Mutations in a nanobody against a bacterial HicB-like antitoxin

The nanobody covers a surface of β-strands and adjoining loops where glutamates lie beside exposed nonpolar side chains. The target is a bacterial protein containing a HicB-like antitoxin domain. All structures and outcomes here are model predictions, and experiments might show different effects on binding.

Target sequence: MKHYYALFKKTDEAVEVEFPDLQGCLTFGNDWEEALENAEDALAAWLANAEPEFIKEPSKHRDLEHLSSGELVPILVDENIMTSYRKLKRFNVIFPAEVLKQIDKFRKKKGLKRSTFLQKAAEEYLQQHDAGT

Starting nanobody: QVQLQESGGGLVQAGGSLRLSCAASAATISNYVMGWYRQAPGKERAAAAAAGSGGATWAADSVKGRFTISRDNAKNTVYLQMNSLKPEDTAVYYCAARPYLTFDWDYWGQGTQVTVSS

The two are predicted to dock like this:
Amino acid sequence: MKHYYALFKKTDEAVEVEFPDLQGCLTFGNDWEEALENAEDALAAWLANAEPEFIKEPSKHRDLEHLSSGELVPILVDENIMTSYRKLKRFNVIFPAEVLKQIDKFRKKKGLKRSTFLQKAAEEYLQQHDAGT
Amino acid sequence: QVQLQESGGGLVQAGGSLRLSCAASAATISNYVMGWYRQAPGKERAAAAAAGSGGATWAADSVKGRFTISRDNAKNTVYLQMNSLKPEDTAVYYCAARPYLTFDWDYWGQGTQVTVSS
Repeated sequence: MKHYYALFKKTDEAVEVEFPDLQGCLTFGNDWEEALENAEDALAAWLANAEPEFIKEPSKHRDLEHLSSGELVPILVDENIMTSYRKLKRFNVIFPAEVLKQIDKFRKKKGLKRSTFLQKAAEEYLQQHDAGT
Repeated sequence: QVQLQESGGGLVQAGGSLRLSCAASAATISNYVMGWYRQAPGKERAAAAAAGSGGATWAADSVKGRFTISRDNAKNTVYLQMNSLKPEDTAVYYCAARPYLTFDWDYWGQGTQVTVSS
């Protein structure tokens, strides 16, 4: 299975994640679990949108050990997530924290990623309010 | 050598809103992780929010849902939208920048005072 190492840095309130091999591939989490989930998603999205000839091969752990500012964590390339991104656009959203907490509680019980939950909810809303263009 | 200048601070009543701006010069912010830190009287400087160039953002638990960081790479500017302000948000707010992979915040603005009255 193919993987890229990401550098994880735990701060007082966050986990920061950056991929040394992939320029601009980074994310954050409030804790390790969220950071790991976000790292897998960010990696797949970056690879899906990159020009193939500019994708660097993954470095080995030994070649990255000089990066002493955080923990090196192997992140698997998920082909299913990559395929979903090749038909979609990435964008940022802002949610009220209370609503986001409710979303995370529900989706984790159902085994859904945050993006999958949001996509399903948006599709249902559009179906109910579909207006001709 | 990115240079940072904050603006938009001031006095505001509890429950109010304020938007801070951080204008960058001498380098583009597209090569940096950008952040907002704050230092309340008698306290150590603490992170409030951060944003990567690709759109990923983070906010500290104490301000989550109330503060939103954003960046406009075309204007070379970073913003902090602060809503539902509380007296404990009173602090000097600093814009900061770091290169990727270092996690060391090497570049700082001079700070802007935010005072929230009850």

Numbering runs sequentially along each chain, without an antibody scheme. Every mutation is in the nanobody, and each step is made from and compared with the reference, the best design so far.

Step 1. p.Trp58Val changes a CDR2 residue lying against target Glu13, Ala14 and Phe28, and p.Tyr100Ser changes a CDR3 residue resting on target Glu18 and Leu26. The pair ranks better and becomes the reference. The pose shifts: Val58 meets Thr27 and Phe28, and Ser100 hydrogen-bonds to Glu18. In the binder's framework, Tyr37 reaches Glu13 and Glu16, and Ala47 reaches Phe28. Removing bulky rings may let the nanobody settle more closely, though this step cannot separate the two mutations.

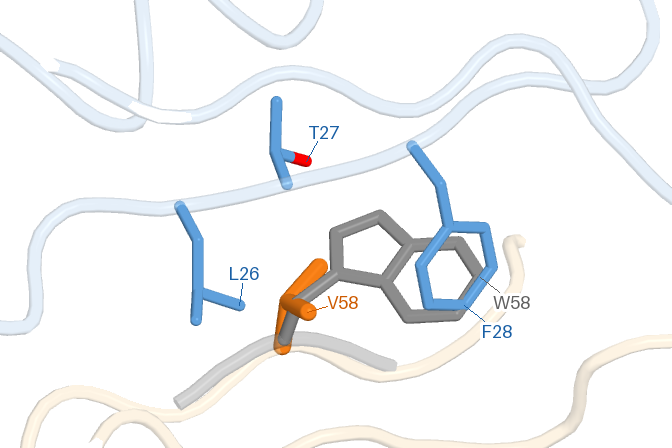
p.Trp58Val near target Leu26, Thr27 and Phe28, with the old binder overlaid on the new pose (old side chain gray, new orange, target residues blue). Throughout, dashed lines are the polar contacts of just the one model drawn; the text goes by what most predictions agree on, which may be fewer bonds.

Step 2. p.Ala50Val enlarges a CDR2 residue that grazes target Leu26 and Phe28. p.Leu101Arg replaces a CDR3 leucine that sits against target Leu7, Glu18 and Pro20, its backbone hydrogen-bonded to Glu18 and Ser69. The variant ranks far worse, and no reliable pose emerges. Arginine may fit the partly nonpolar leucine site poorly despite the nearby glutamate, but valine could also contribute.

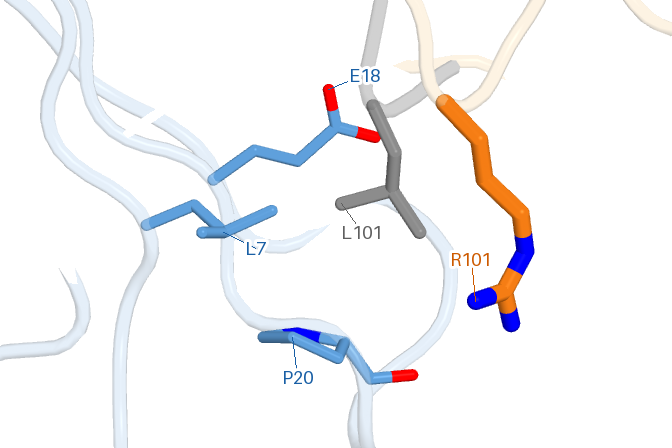
p.Leu101Arg, overlaid on the earlier pose, with target Leu7, Glu18 and Pro20.

Step 3. p.Val33Ala shortens the CDR1 side chain resting on target Leu26, while p.Ser53Gln lengthens a CDR2 residue that skims target Gln23 and Gly24. By the model, this design is much less likely to bind, and its placement is uncertain. Lost cover over Leu26 or crowding at the target loop could be responsible.

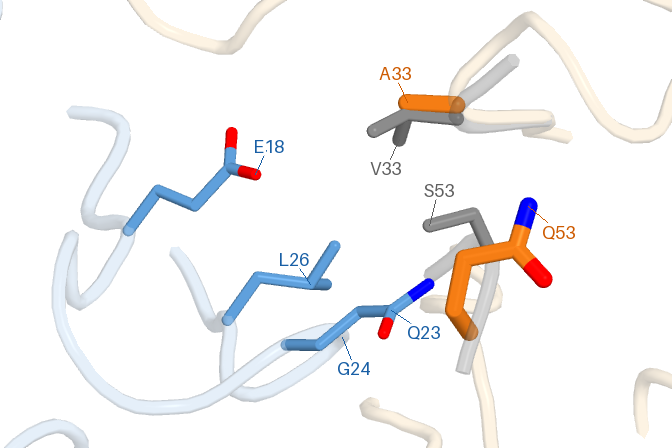
p.Ser53Gln and p.Val33Ala, overlaid on the earlier pose, with target Glu18, Gln23, Gly24 and Leu26.

Step 4. p.Ala50Leu adds bulk at the light contact with target Leu26 and Phe28, and p.Arg98Lys alters the CDR3 residue forming salt bridges to target Glu16 and Glu18. The combination is computed to be unfavorable. Leu50 does pack against both nonpolar residues, but Lys98 pairs only with Glu18. Binder Leu101 also loses Leu7 and Ser69, and binder Phe103 loses Val17. Either mutation might disturb the seating of CDR3.

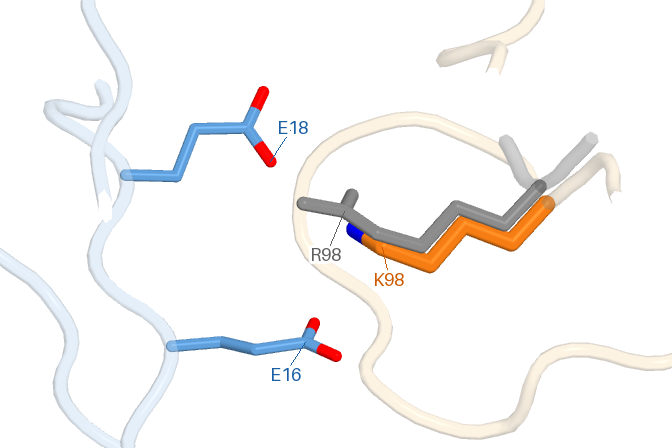
p.Arg98Lys with target Glu16 and Glu18.

Step 5. p.Ala50Gly removes the methyl group near target Leu26 and Phe28, alongside p.Leu101Arg at the contact with target Leu7, Glu18 and Pro20. The result ranks far worse and cannot be docked with confidence. Arg101 is shared with step 2, which casts suspicion on it without isolating it.

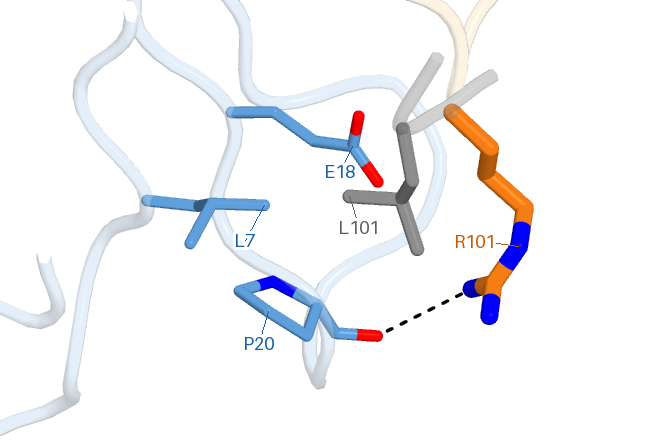
p.Leu101Arg with target Leu7, Glu18 and Pro20.

Step 6. p.Leu101Thr shortens that same leucine, and p.Phe103Ala removes a CDR3 ring spread across target Leu7, Lys9, Glu16, Val17, Glu18 and Ser69. A much weaker binder is expected, with no dependable pose. The two original side chains probably form a joint nonpolar anchor that smaller residues cannot supply.

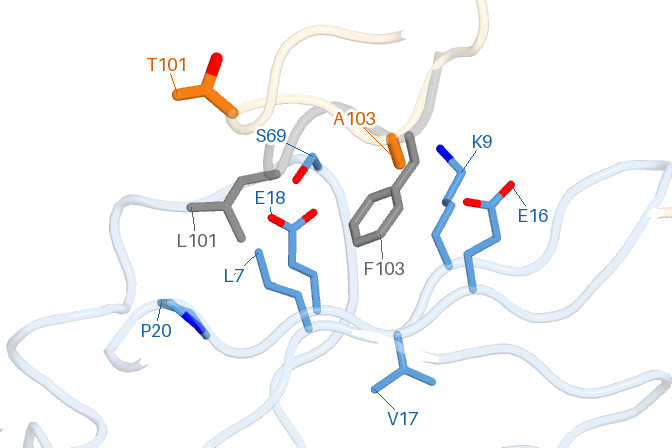
p.Phe103Ala and p.Leu101Thr, overlaid on the earlier pose, with target Leu7, Lys9, Glu16, Glu18 and Pro20.

Step 7. p.Gly54Arg adds a long side chain where CDR2 brushes target Gln23 and Gly24, and p.Ser100Asn replaces the serine bonded to target Glu18. This pair ranks worse. Arg54 lies against target Gln23 and Phe54, while Asn100 only grazes Glu18 and Gln23. The cost may come from extra bulk at position 100 or from losing glycine's backbone freedom.

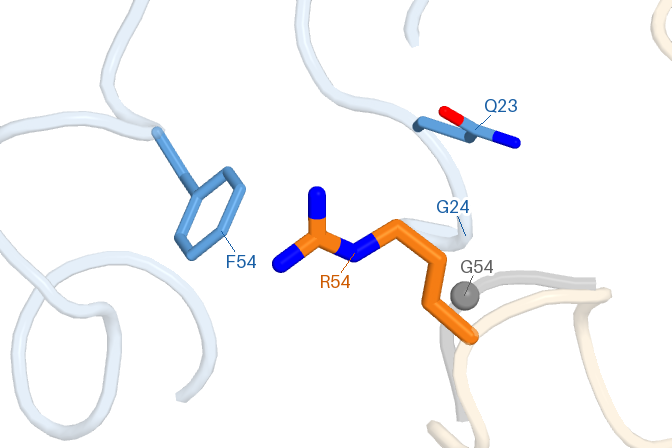
p.Gly54Arg with target Gln23, Gly24 and Phe54.

Step 8. p.Leu101Asn, on its own, puts an amide in place of the leucine touching target Leu7, Glu18 and Pro20. It is computed to be strongly unfavorable, and the model finds no convincing pose. Asparagine is close to leucine in size and has the same backbone groups, so this site probably needs nonpolar surface.

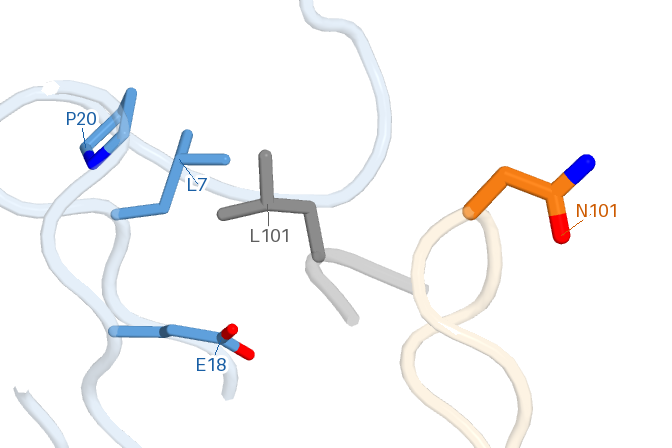
p.Leu101Asn, overlaid on the earlier pose, with target Leu7, Glu18 and Pro20.

Step 9. p.Ala56Tyr enlarges a CDR2 residue in slight contact with target Gly24, Cys25 and Trp46. p.Phe103Asn replaces the ring covering target Leu7, Lys9 and the Glu16 to Glu18 strand. The design ranks far worse and has no trustworthy placement. Loss of the ring is a plausible cause, as in step 6, but the tyrosine's own effect is unknown.

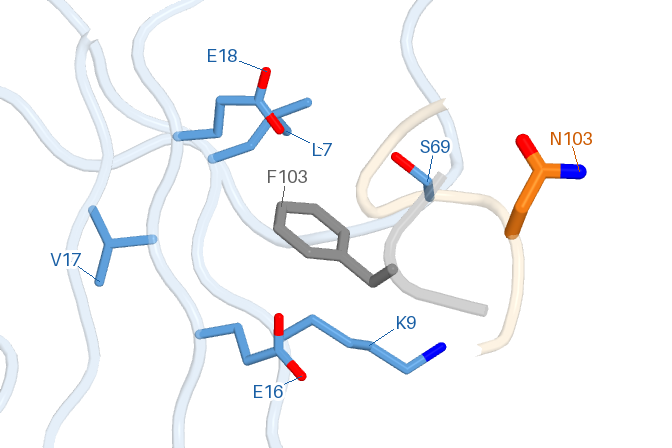
p.Phe103Asn, overlaid on the earlier pose, with target Leu7, Lys9, Glu16, Val17, Glu18 and Ser69.

Step 10. p.Arg98Lys again changes the partner of target Glu16 and Glu18, now with p.Trp105Tyr at a CDR3 residue that packs against Glu16 and hydrogen-bonds to it. Binding becomes much less likely, by the model, and the pose is unresolved. Although both swaps are conservative, these glutamates may depend on the particular reach and geometry of the original donors.

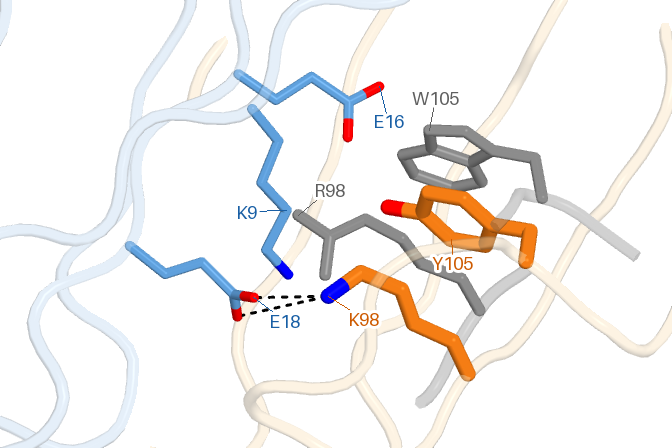
p.Arg98Lys and p.Trp105Tyr with target Lys9, Glu16 and Glu18.

Step 11. p.Ser100Tyr restores the starting residue in place of the serine bonded to target Glu18. The reversion ranks worse. Tyr100 packs against Glu18 and Gln23 and hydrogen-bonds to the backbone of target Phe19 and Pro20, while binder Ser53 gains a bond to Gln23. These added contacts do not explain the result, but the comparison supports serine's part in step 1.

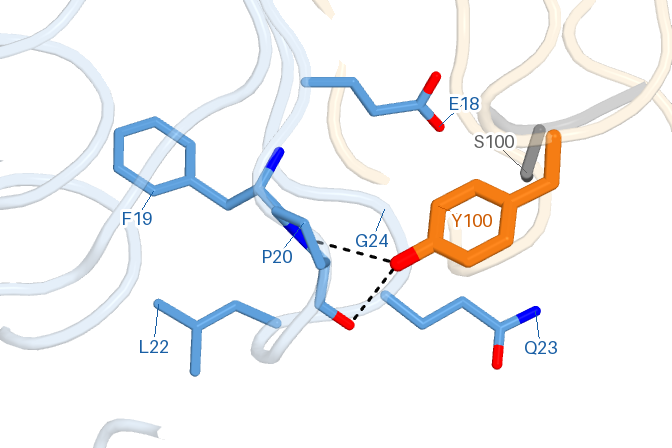
p.Ser100Tyr with target Glu18, Phe19, Pro20 and Gln23.

Step 12. p.Val58Tyr puts a ring where valine meets target Thr27 and Phe28, and p.Leu101Ser strips back the side chain on target Leu7, Glu18 and Pro20. The variant is expected to be a far weaker binder, and no pose is credible. Given step 8, a polar residue at 101 could be enough to account for this, leaving Tyr58 unjudged.

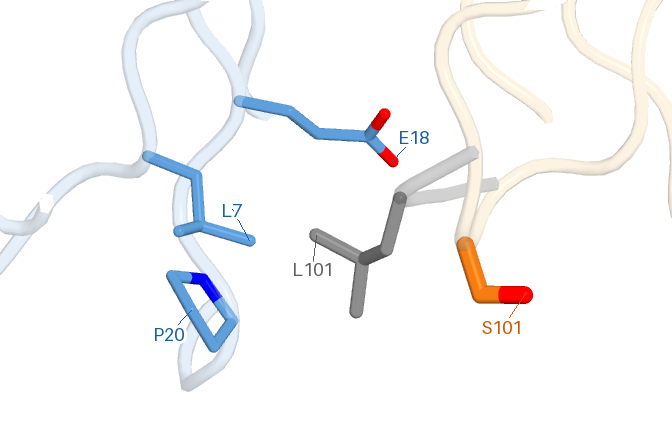
p.Leu101Ser, overlaid on the earlier pose, with target Leu7, Glu18 and Pro20.

Step 13. p.Ser53Thr adds a methyl group to the residue skimming target Gln23 and Gly24. It is computed to be favorable and is carried into the reference. Thr53 touches the same residues just as lightly, so the contacts offer no explanation. Its branched side chain may steady CDR2.

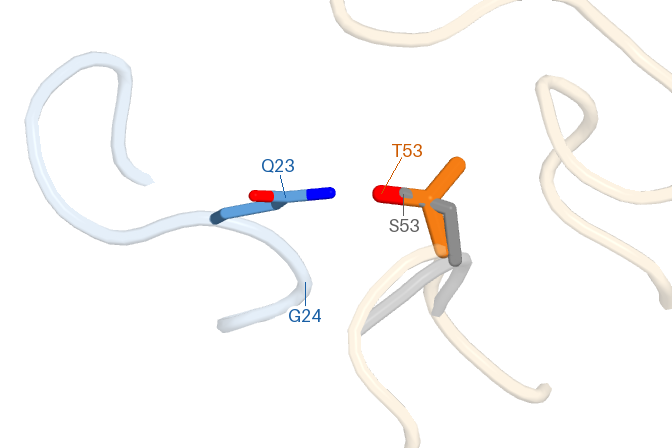
p.Ser53Thr with target Gln23 and Gly24.

Step 14. p.Ser100Thr makes the same addition at the serine bonded to target Glu18. The rank is essentially unchanged, and serine stays. Thr100 merely brushes Glu18, without the hydrogen bond. Together with the asparagine and tyrosine variants, this suggests that small size matters more here than that bond.

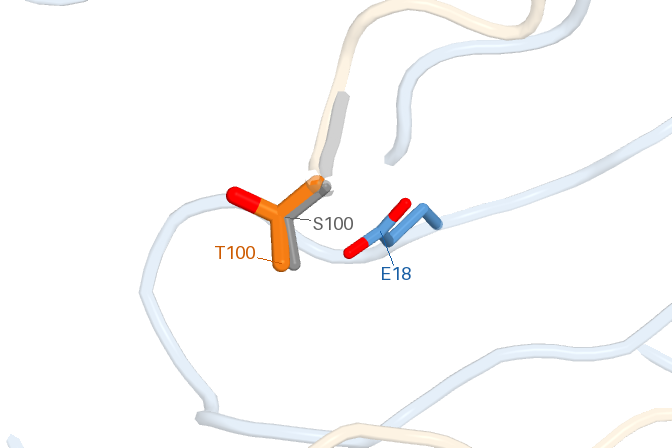
p.Ser100Thr with target Glu18.

Step 15. p.Thr53Arg places a long, charged side chain at the light contact with target Gln23 and Gly24. The mutation ranks far worse. Arg53 still only skims those residues, so the contacts leave the drop unexplained. A preference for compact residues would fit this result and the glutamine variant of step 3.

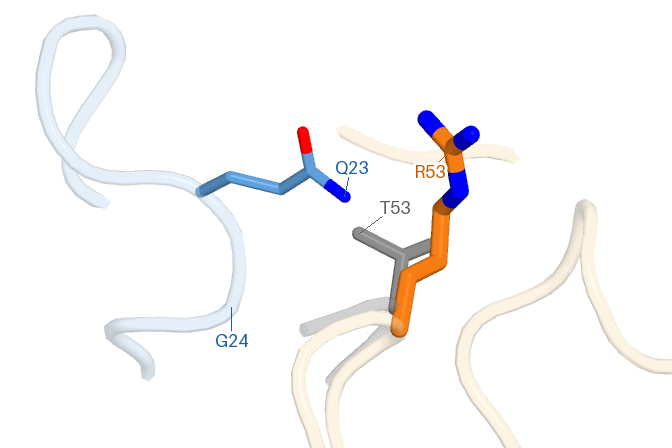
p.Thr53Arg with target Gln23 and Gly24.

Step 16. p.Ala56Phe adds a ring where alanine now grazes target Gly24 and Trp46. The design is expected to be a stronger binder and becomes the reference. Phe56 lies against Ala42, Ala45 and Trp46 on a target helix. Binder Thr53 gains a hydrogen bond to Gln23, and binder Val58 reaches Leu26. Covering the nonpolar helix face apparently outweighs losses at target Glu16, which gives up its salt bridge to Arg98 and its packing with Trp105.

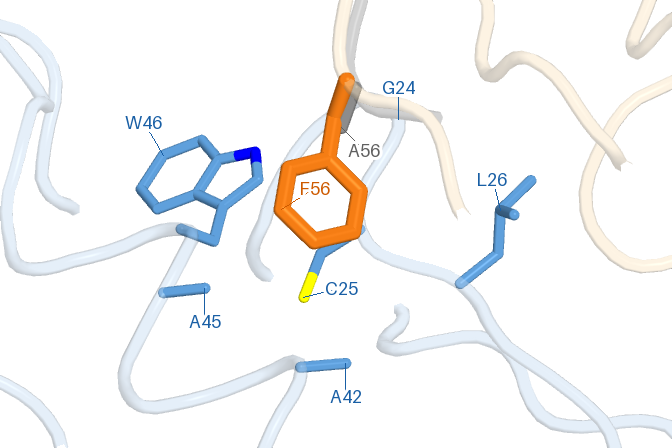
p.Ala56Phe with target Gly24, Leu26, Ala42, Ala45 and Trp46.

The best design overall carries p.Ser53Thr, p.Ala56Phe, p.Trp58Val and p.Tyr100Ser. It ranks far better than the start, and its interface is predicted with confidence.

Final nanobody: QVQLQESGGGLVQAGGSLRLSCAASAATISNYVMGWYRQAPGKERAAAAAAGTGGFTVAADSVKGRFTISRDNAKNTVYLQMNSLKPEDTAVYYCAARPSLTFDWDYWGQGTQVTVSS

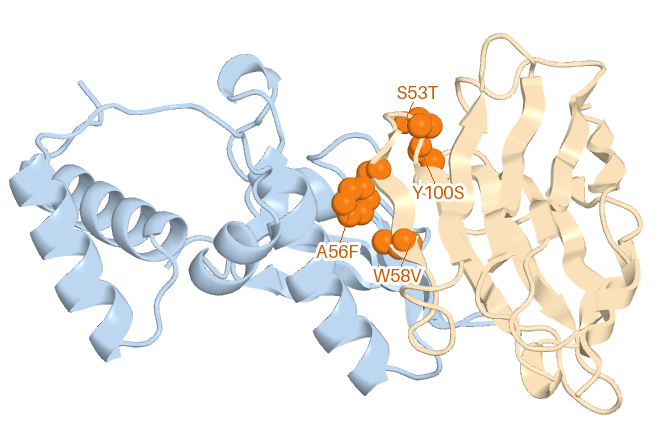
The final complex, with the target pale blue, the binder pale orange and the side chains that differ from the start as orange spheres.

Against this target, the predictions favor nonpolar anchors on either side of the acidic strand and its neighbors. In CDR3, binder Leu101 and Phe103 cover the area around target Leu7 and Pro20. Every variant replacing either loses its pose, although only leucine is tested alone. In CDR2, an aromatic residue at 56 suits the helix face at target Trp46. Compact binder residues Val33, Ala47, Ala50, Val58 and Ala60 cover the patch at target Leu26 and Phe28.

The target's glutamates are met by positive charges and hydrogen-bond donors: Glu18 by binder Arg98 and Ser100, Glu16 by Tyr37 and Trp105, and Glu13 by Arg45. Small hydroxyl residues are favored at binder positions 53 (threonine) and 100 (serine or threonine). Binder Asp61 sits near target Glu34, a possible repulsion that remains untested.

The predictions argue against polar replacements at 101 and 103, arginine at 53 and tyrosine at 100. Lysine at 98 is also doubtful, though it appears only in paired mutations. Extra contacts alone are a poor guide, since several variants gain them and still rank worse.